A tryptophan in a loop just past a helix is the landmark of this site on the target, a bacterial HicB family antitoxin of a type II toxin-antitoxin system. The site also includes that helix, nearby strands and several acidic loop residues.

Target sequence: MIYAYPCELKPDEDGGLVALFPDVPEAITGGKDRTEALTMAEDALATALVGYVHAQWEIPTPSQPGASQELVAVPTVLAAKLALYSAMREQRISSGELANRLRISESAVQKLIDSERNSPIAQVQKALQVVGRSMMVEVNAVRESERRREPASSPGDKNADTNYV

Starting minibinder, 85 residues: MDKELDKKVDEAVEEVFKELKKKKSTTVTIKTKSPFALVYFLLGRKLKKRNKELKNYQVAIVSNETSEKDNGLRTITFKFKRIKN

A model of the two together, with the target as the first chain:
Amino acid sequence: MIYAYPCELKPDEDGGLVALFPDVPEAITGGKDRTEALTMAEDALATALVGYVHAQWEIPTPSQPGASQELVAVPTVLAAKLALYSAMREQRISSGELANRLRISESAVQKLIDSERNSPIAQVQKALQVVGRSMMVEVNAVRESERRREPASSPGDKNADTNYV
Amino acid sequence: MDKELDKKVDEAVEEVFKELKKKKSTTVTIKTKSPFALVYFLLGRKLKKRNKELKNYQVAIVSNETSEKDNGLRTITFKFKRIKN
Repeated sequence: MIYAYPCELKPDEDGGLVALFPDVPEAITGGKDRTEALTMAEDALATALVGYVHAQWEIPTPSQPGASQELVAVPTVLAAKLALYSAMREQRISSGELANRLRISESAVQKLIDSERNSPIAQVQKALQVVGRSMMVEVNAVRESERRREPASSPGDKNADTNYV
Repeated sequence: MDKELDKKVDEAVEEVFKELKKKKSTTVTIKTKSPFALVYFLLGRKLKKRNKELKNYQVAIVSNETSEKDNGLRTITFKFKRIKN
């Protein structure tokens, strides 16, 4: 599964844009222009999908983008953690069982499976491997207007244990 | 699911839809110890449900600001706008 979701940009009444995700309807945001709207959309998408984890719901499967829709990728470490969550949920693997497979403490697993904490990608990849998942990385060209945009912060992308988006 | 949080979110959504009948945008503040992502998710779900009842516009969250006290209590202010269909 590729964690990139179709996004629709629609004009708002104030001359800005609203970003909507048909597959993740909880992620509704906007901006003054296309660049800001897409930056806010990445953040809203990430935040909404972390909400699915908190609710213990299945992560929505991305649809194919229509001709006028733009793909918005989930931040890489979060996407890997969502894949881990989905694999554990599907296979009914507990944090204790994951800890046994990885030969680490359950408290270390709790940090690893926490969608709001940042983790080294290699640690998440190892956890995916012990639940029968391998990662592949796809890198695509971006539009010229997006080359200098700061990526959205993942929840828990701070050194302190704060849960701001 | 926290029933107190769910009630706060319901009340916020009712206020938002009431205000947006008159205004182009409005803000609502929620105080909670719940994770921000859970609050955002619950708001989005209730907006989706209410937006299905509308013909001419949808309501969307367009920004937020959060502050947190030392005890983990968050004050989250969300801004909402009408989006013409």

All structures and binding effects here are computed rather than measured.

At the start, the binder's second helix lies against the target's helix and reaches target E26 and W57. Its second strand meets target I28, and its third meets target D12, D14 and V18. Each step edits the baseline, the best design so far, and is compared with it.

## Step 1: F41N

What happens when F41N puts a small amide in the binder's second helix?

Prediction: The modelled interaction gets much weaker. Binder F41 rests against target E26, G51, Y52, A55 and W57, whereas with asparagine the binder cannot be placed reliably. This largely nonpolar patch probably offers a polar group little in return for shedding water. The baseline keeps F41.

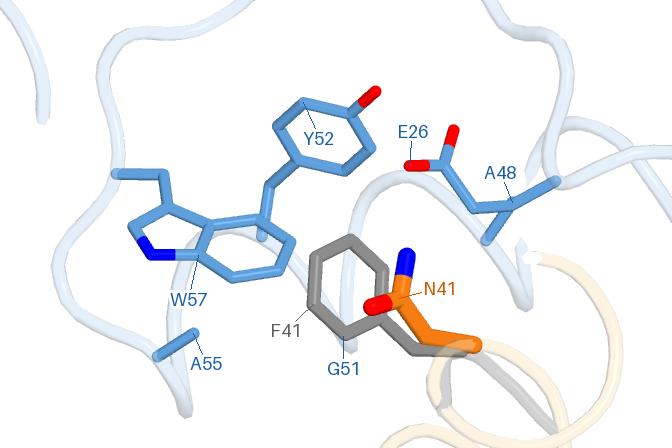
Binder edit F41N, with the old side chain in gray, the new one in orange and target residues including Y52 and W57 in blue. In every panel, a dashed line is a polar contact in that particular model; the text counts only contacts that most of the models share.

## Step 2: F36N and F41R

How does the same helix respond to F36N together with F41R?

Prediction: The pair is expected to reduce affinity sharply. Binder F36 lies against target T47 and F41 against the patch around target W57, but the edited design has no dependable bound arrangement. Burying a charge at position 41 is a plausible cost, though the two edits cannot be separated. Neither is kept.

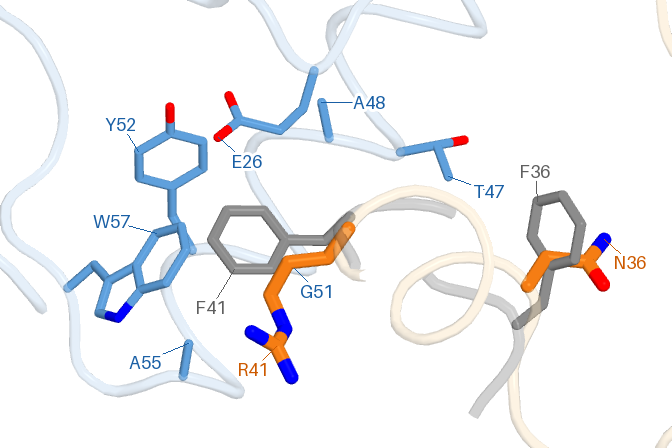
Binder edits F41R and F36N with target residues including E26, T47, Y52 and W57.

## Step 3: V62I and T66S

Do V62I and T66S, conservative edits in the second strand, make a difference?

Prediction: This design is expected to be a stronger binder. Binder residue 62 only grazes target T29 and G30, before and after, and residue 66 has no lasting contact in either form. The binder shifts on the target, but the contacts do not explain the gain. Both edits enter the baseline.

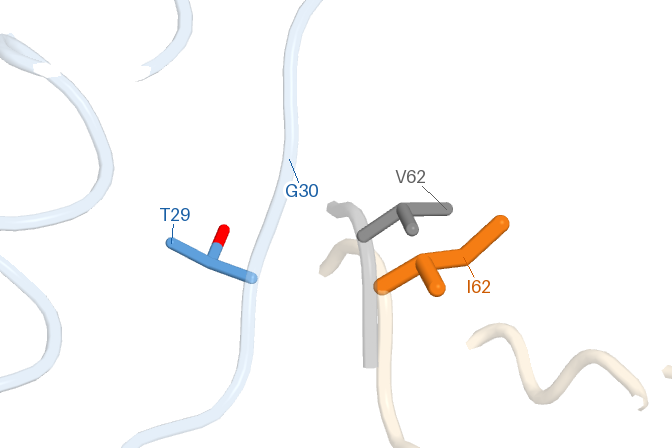
Binder edit V62I beside target T29 and G30.

## Step 4: K49Q

What follows when K49Q removes a positive charge from the second helix?

Prediction: The edit is predicted to be tolerated, with little change. Neither lysine nor glutamine engages the target steadily, which may be why the charge matters little even though the binder moves. The baseline retains K49.

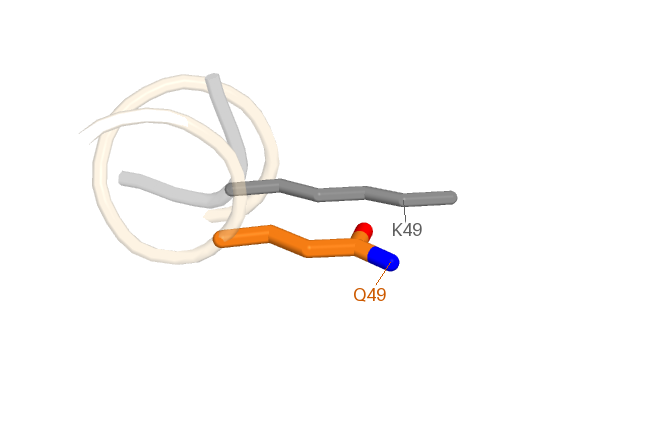
Binder edit K49Q, with no target residue near enough to be drawn.

## Step 5: N85Q

Does it matter if N85Q lengthens the side chain at the binder's C-terminus?

Prediction: The modelled interaction stays about the same. Both amides merely brush target K10, so the extra methylene finds no new partner, despite a shift in the binder's position. The edit is not carried forward.

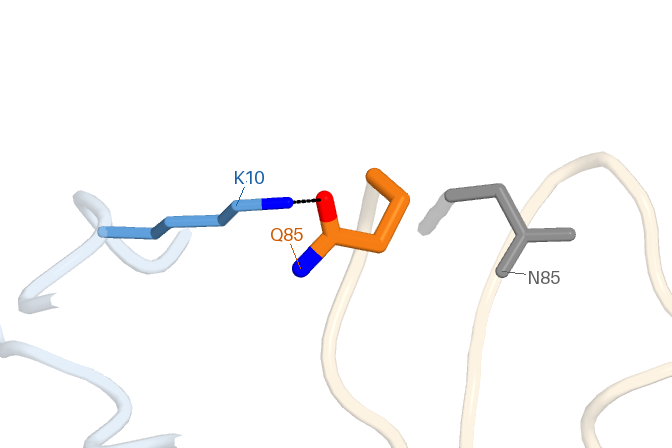
Binder edit N85Q near target K10.

## Step 6: F36Y and I83V

What about F36Y in the second helix, combined with I83V in the third strand?

Prediction: Expected affinity is essentially unchanged. Binder Y36 sits against target T47 as phenylalanine does, and V83 keeps isoleucine's contact with target V18. The binder repositions, and its K84 loses touch with target E13. Similar side chains seem able to do the same packing here. The baseline stays as it is.

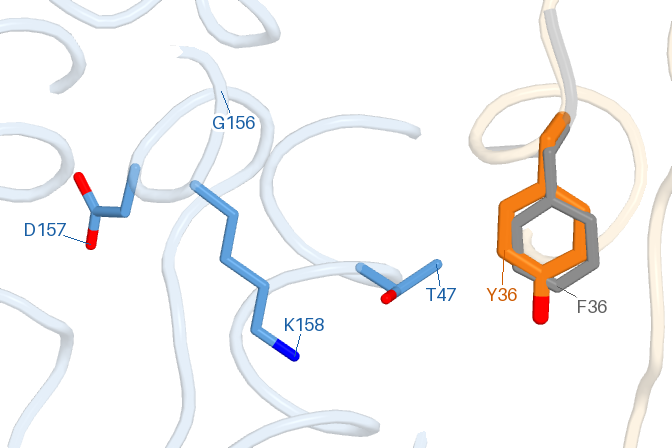
Binder edit F36Y with target T47, G156, D157 and K158.

## Step 7: F41Y

How much does the hydroxyl added by F41Y count?

Prediction: It is predicted to be severely damaging. Binder F41's fit against target G51, Y52, A55 and W57 gives way to a model with no trustworthy placement. Since tyrosine keeps the ring, the likely problem is the hydroxyl's polarity, its added length, or both. F41 remains.

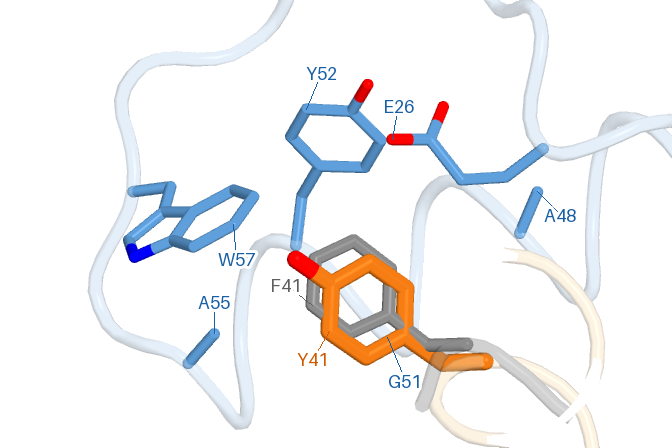
Binder edit F41Y among target E26, A48, G51, Y52, A55 and W57.

## Step 8: R74H

Is the third strand sensitive to R74H?

Prediction: The design is expected to bind about as well as the baseline. The binder settles differently, but neither arginine nor the shorter, mostly neutral histidine holds a contact with the target, suggesting that this position lies outside the working interface. The edit is set aside.

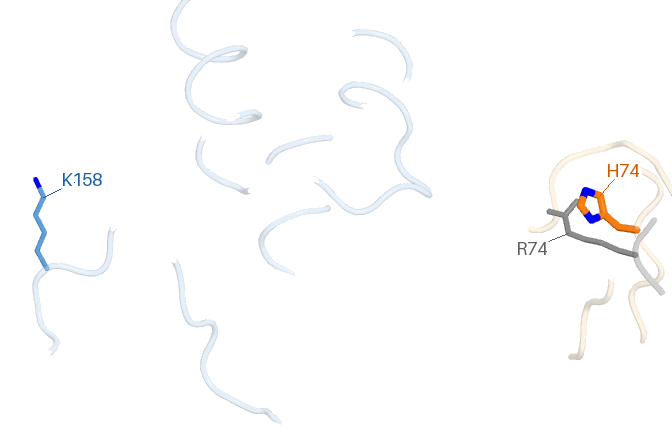
Binder edit R74H with target K158.

## Step 9: P35E and A60W

What comes of P35E, in the loop before the second helix, with A60W in the second strand?

Prediction: The modelled interaction gets far weaker. Binder E35 keeps proline's contact with target H54 but brings a negative charge close to target E116. Binder W60 touches target P25 as well as alanine's partner, I28, and the binder shifts, its K24 gaining a salt bridge to target E13. Charge repulsion, the bulk of the indole or both may outweigh these additions. Both edits are dropped.

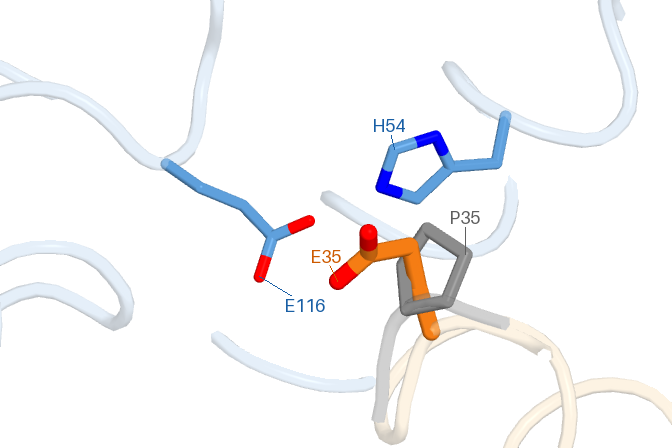
Binder edit P35E beside target H54 and E116.

## Step 10: Y40I and K81R

Where do Y40I in the second helix and K81R in the third strand take the design?

Prediction: It is expected to be a much weaker binder. Binder Y40 hydrogen-bonds to the backbone of target I28 and lies against target T47 and A48. Isoleucine keeps T47 and meets target V165, but loses A48 and the hydrogen bond. Binder R81 preserves lysine's salt bridges to target D12 and D14, while binder K84 leaves target E13 as the complex rearranges. Losing the tyrosine is the likelier cause, though it is not tested alone. Neither edit is adopted.

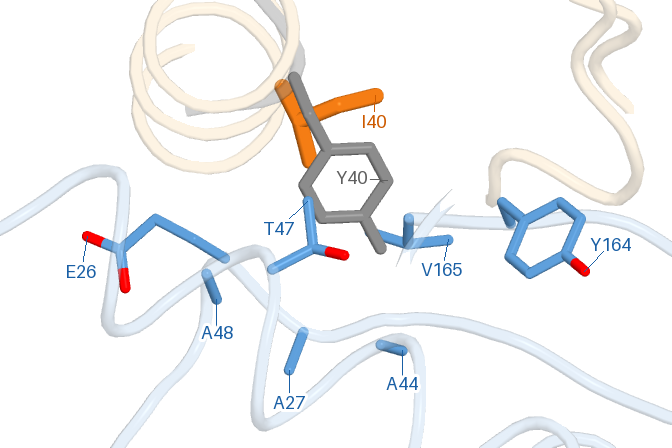
Binder edit Y40I with target residues including A44, T47, A48 and V165.

## Step 11: K48A

What does trimming a second-helix lysine with K48A do?

Prediction: The edit is expected to enhance affinity. Alanine still touches target P25, and the binder reseats itself. Binder Y40 now reaches target A44, and the backbone of binder I61 hydrogen-bonds to target T29 and to the backbone of target I28. Removing a long, flexible side chain may let the second strand approach more closely. K48A joins the baseline.

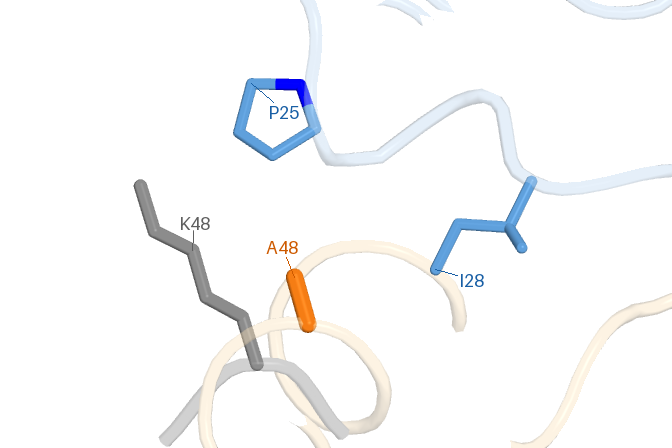
Binder edit K48A next to target P25 and I28.

## Step 12: P35I and A37P

How do P35I and A37P play out around the start of the second helix?

Prediction: Together they are predicted to be highly damaging. Binder residue 35 still meets target H54, and P37 adds target T47 to alanine's contact with V50. However, the binder moves, losing the I61 hydrogen bonds and the contact between its Y40 and target A44. Proline restricts the backbone, so relocating it may alter how the helix sits. The baseline is unchanged.

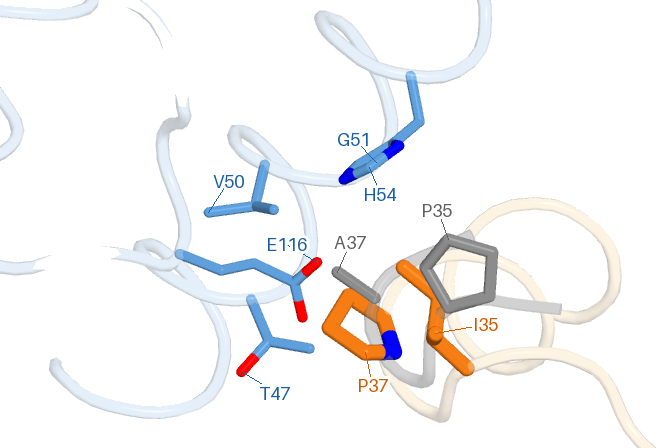
Binder edits A37P and P35I with target T47, V50, G51, H54 and E116.

## Step 13: V59I

Does an extra carbon in the second strand, from V59I, register?

Prediction: Computed binding holds roughly level. Both valine and isoleucine make only glancing contact with target I28, so the added bulk apparently buries little more of the target. The baseline keeps V59.

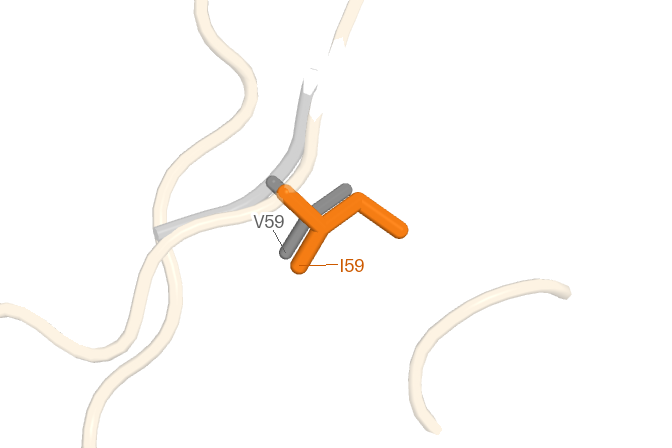
Binder edit V59I, with no target residue close enough to be shown.

## Step 14: R45W

What if R45W exchanges a charge in the second helix for an aromatic ring?

Prediction: The modelled interaction gets weaker. Tryptophan lies against target E26 and W57, as binder R45 does, but cannot form arginine's salt bridge with E26. Packing alone seems not to replace the charge pair, and R45 stays.

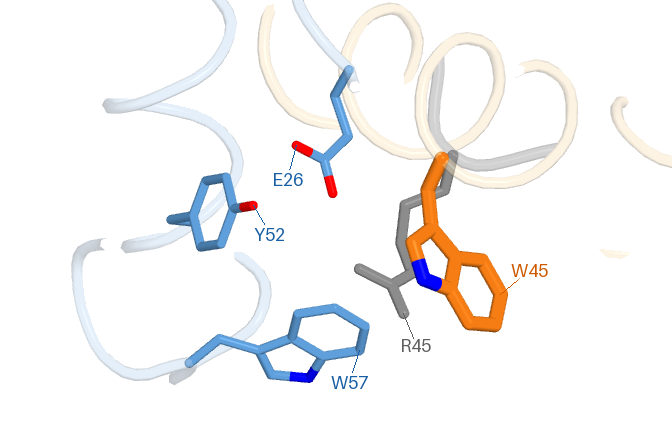
Binder edit R45W facing target E26, Y52 and W57.

## Step 15: R45D and I61R

How does a charge reversal, R45D, fare alongside I61R in the second strand?

Prediction: These edits are expected to reduce affinity. Binder D45 gives up the salt bridge and the packing against target E26 and W57, and sets a like charge near E26. Binder R61 hydrogen-bonds to the backbone of target E26, replacing I61's bonds to target I28 and T29. Either change could contribute, and new packing of binder K81 against target D14 does not make up the difference. Neither edit is retained.

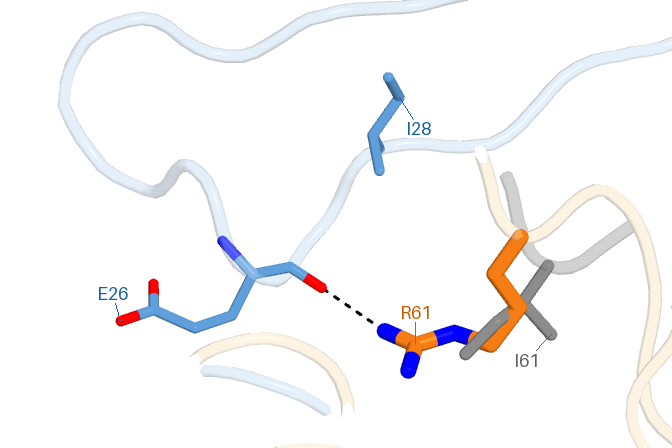
Binder edit I61R beside target E26 and I28.

## Step 16: A60I

What is the effect of A60I, a larger, branched side chain in the second strand?

Prediction: It is predicted to be advantageous. Binder A60 touches target I28 and T29, and isoleucine extends that contact to target V18. Target E13 also gains a salt bridge with binder K24 and a hydrogen bond with the backbone of binder K84. Isoleucine suits strands and probably fills nonpolar space that alanine leaves open. The tryptophan of step 9 may be too large, although it comes with another edit on an earlier baseline. A60I is carried forward.

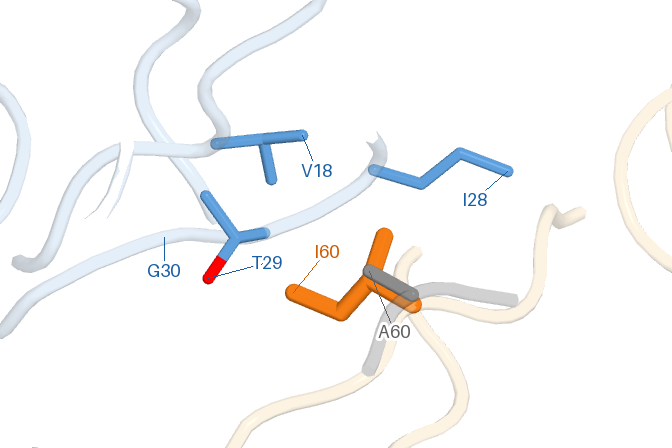
Binder edit A60I with target V18, I28, T29 and G30.

## Step 17: F41V and N64A

What results from F41V in the second helix together with N64A in the second strand?

Prediction: The modelled interaction gets stronger. Binder V41 keeps phenylalanine's contacts with target E26, G51, Y52 and W57 and trades target A55 for A48, while binder L42 now leans on W57. Binder N64 skims target A160, whereas A64 has no steady partner. Unlike asparagine, arginine and tyrosine, valine is wholly nonpolar, suggesting that this property matters more than a ring. The gain cannot be assigned to either edit alone, and both are kept.

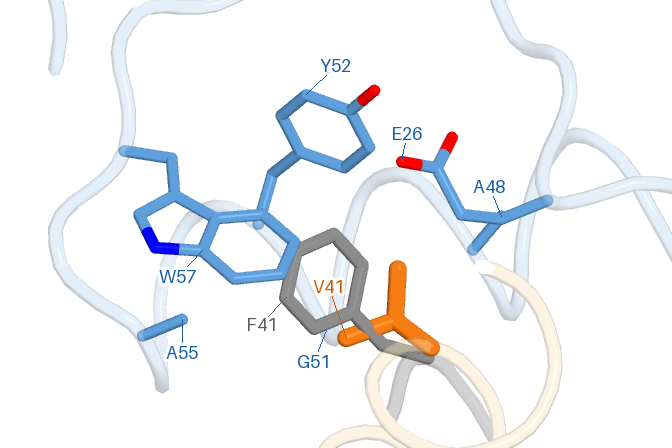
Binder edit F41V among target E26, A48, G51, Y52, A55 and W57.

## The resulting design

The best design overall carries F41V, K48A, A60I, V62I, N64A and T66S, and is expected to be a far stronger binder than the starting one.

Final sequence: MDKELDKKVDEAVEEVFKELKKKKSTTVTIKTKSPFALVYVLLGRKLAKRNKELKNYQVIIISAESSEKDNGLRTITFKFKRIKN

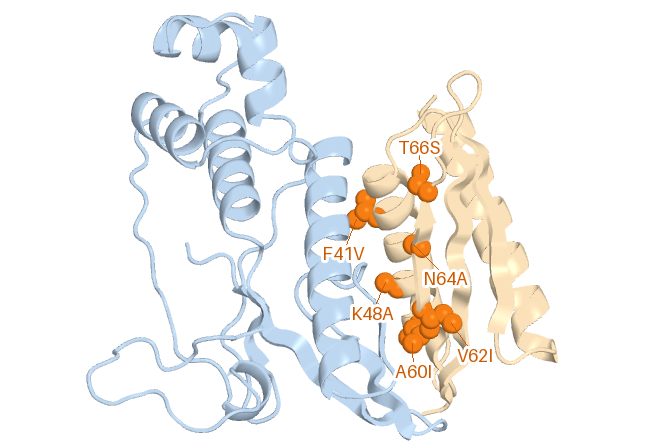
The whole final complex, with the target in pale blue, the binder in pale orange and side chains that differ from the start as orange spheres.

## What this target wants

The predictions favor a binder helix with a nonpolar side chain, valine or phenylalanine, at position 41, facing target G51, Y52 and W57. Beside it, they favor arginine at 45 to pair with target E26, a small alanine at 48 against target P25 and, on less direct evidence, tyrosine at 40 along the target's helix.

In the binder's strands, they favor isoleucine at 60 against target V18 and I28, with the backbone of 61 placed to hydrogen-bond to target I28 and T29. Binder K24 and K81 complement the acidic loop at target E13 and D14, while the edits tried at binder 49, 59, 74 and 85 matter little.

The predictions disfavor polar groups at binder 41, even a hydroxyl, and loss of the positive charge at 45. Paired edits also suggest caution with an acid at 35, proline at 37, tryptophan at 60 and arginine at 61.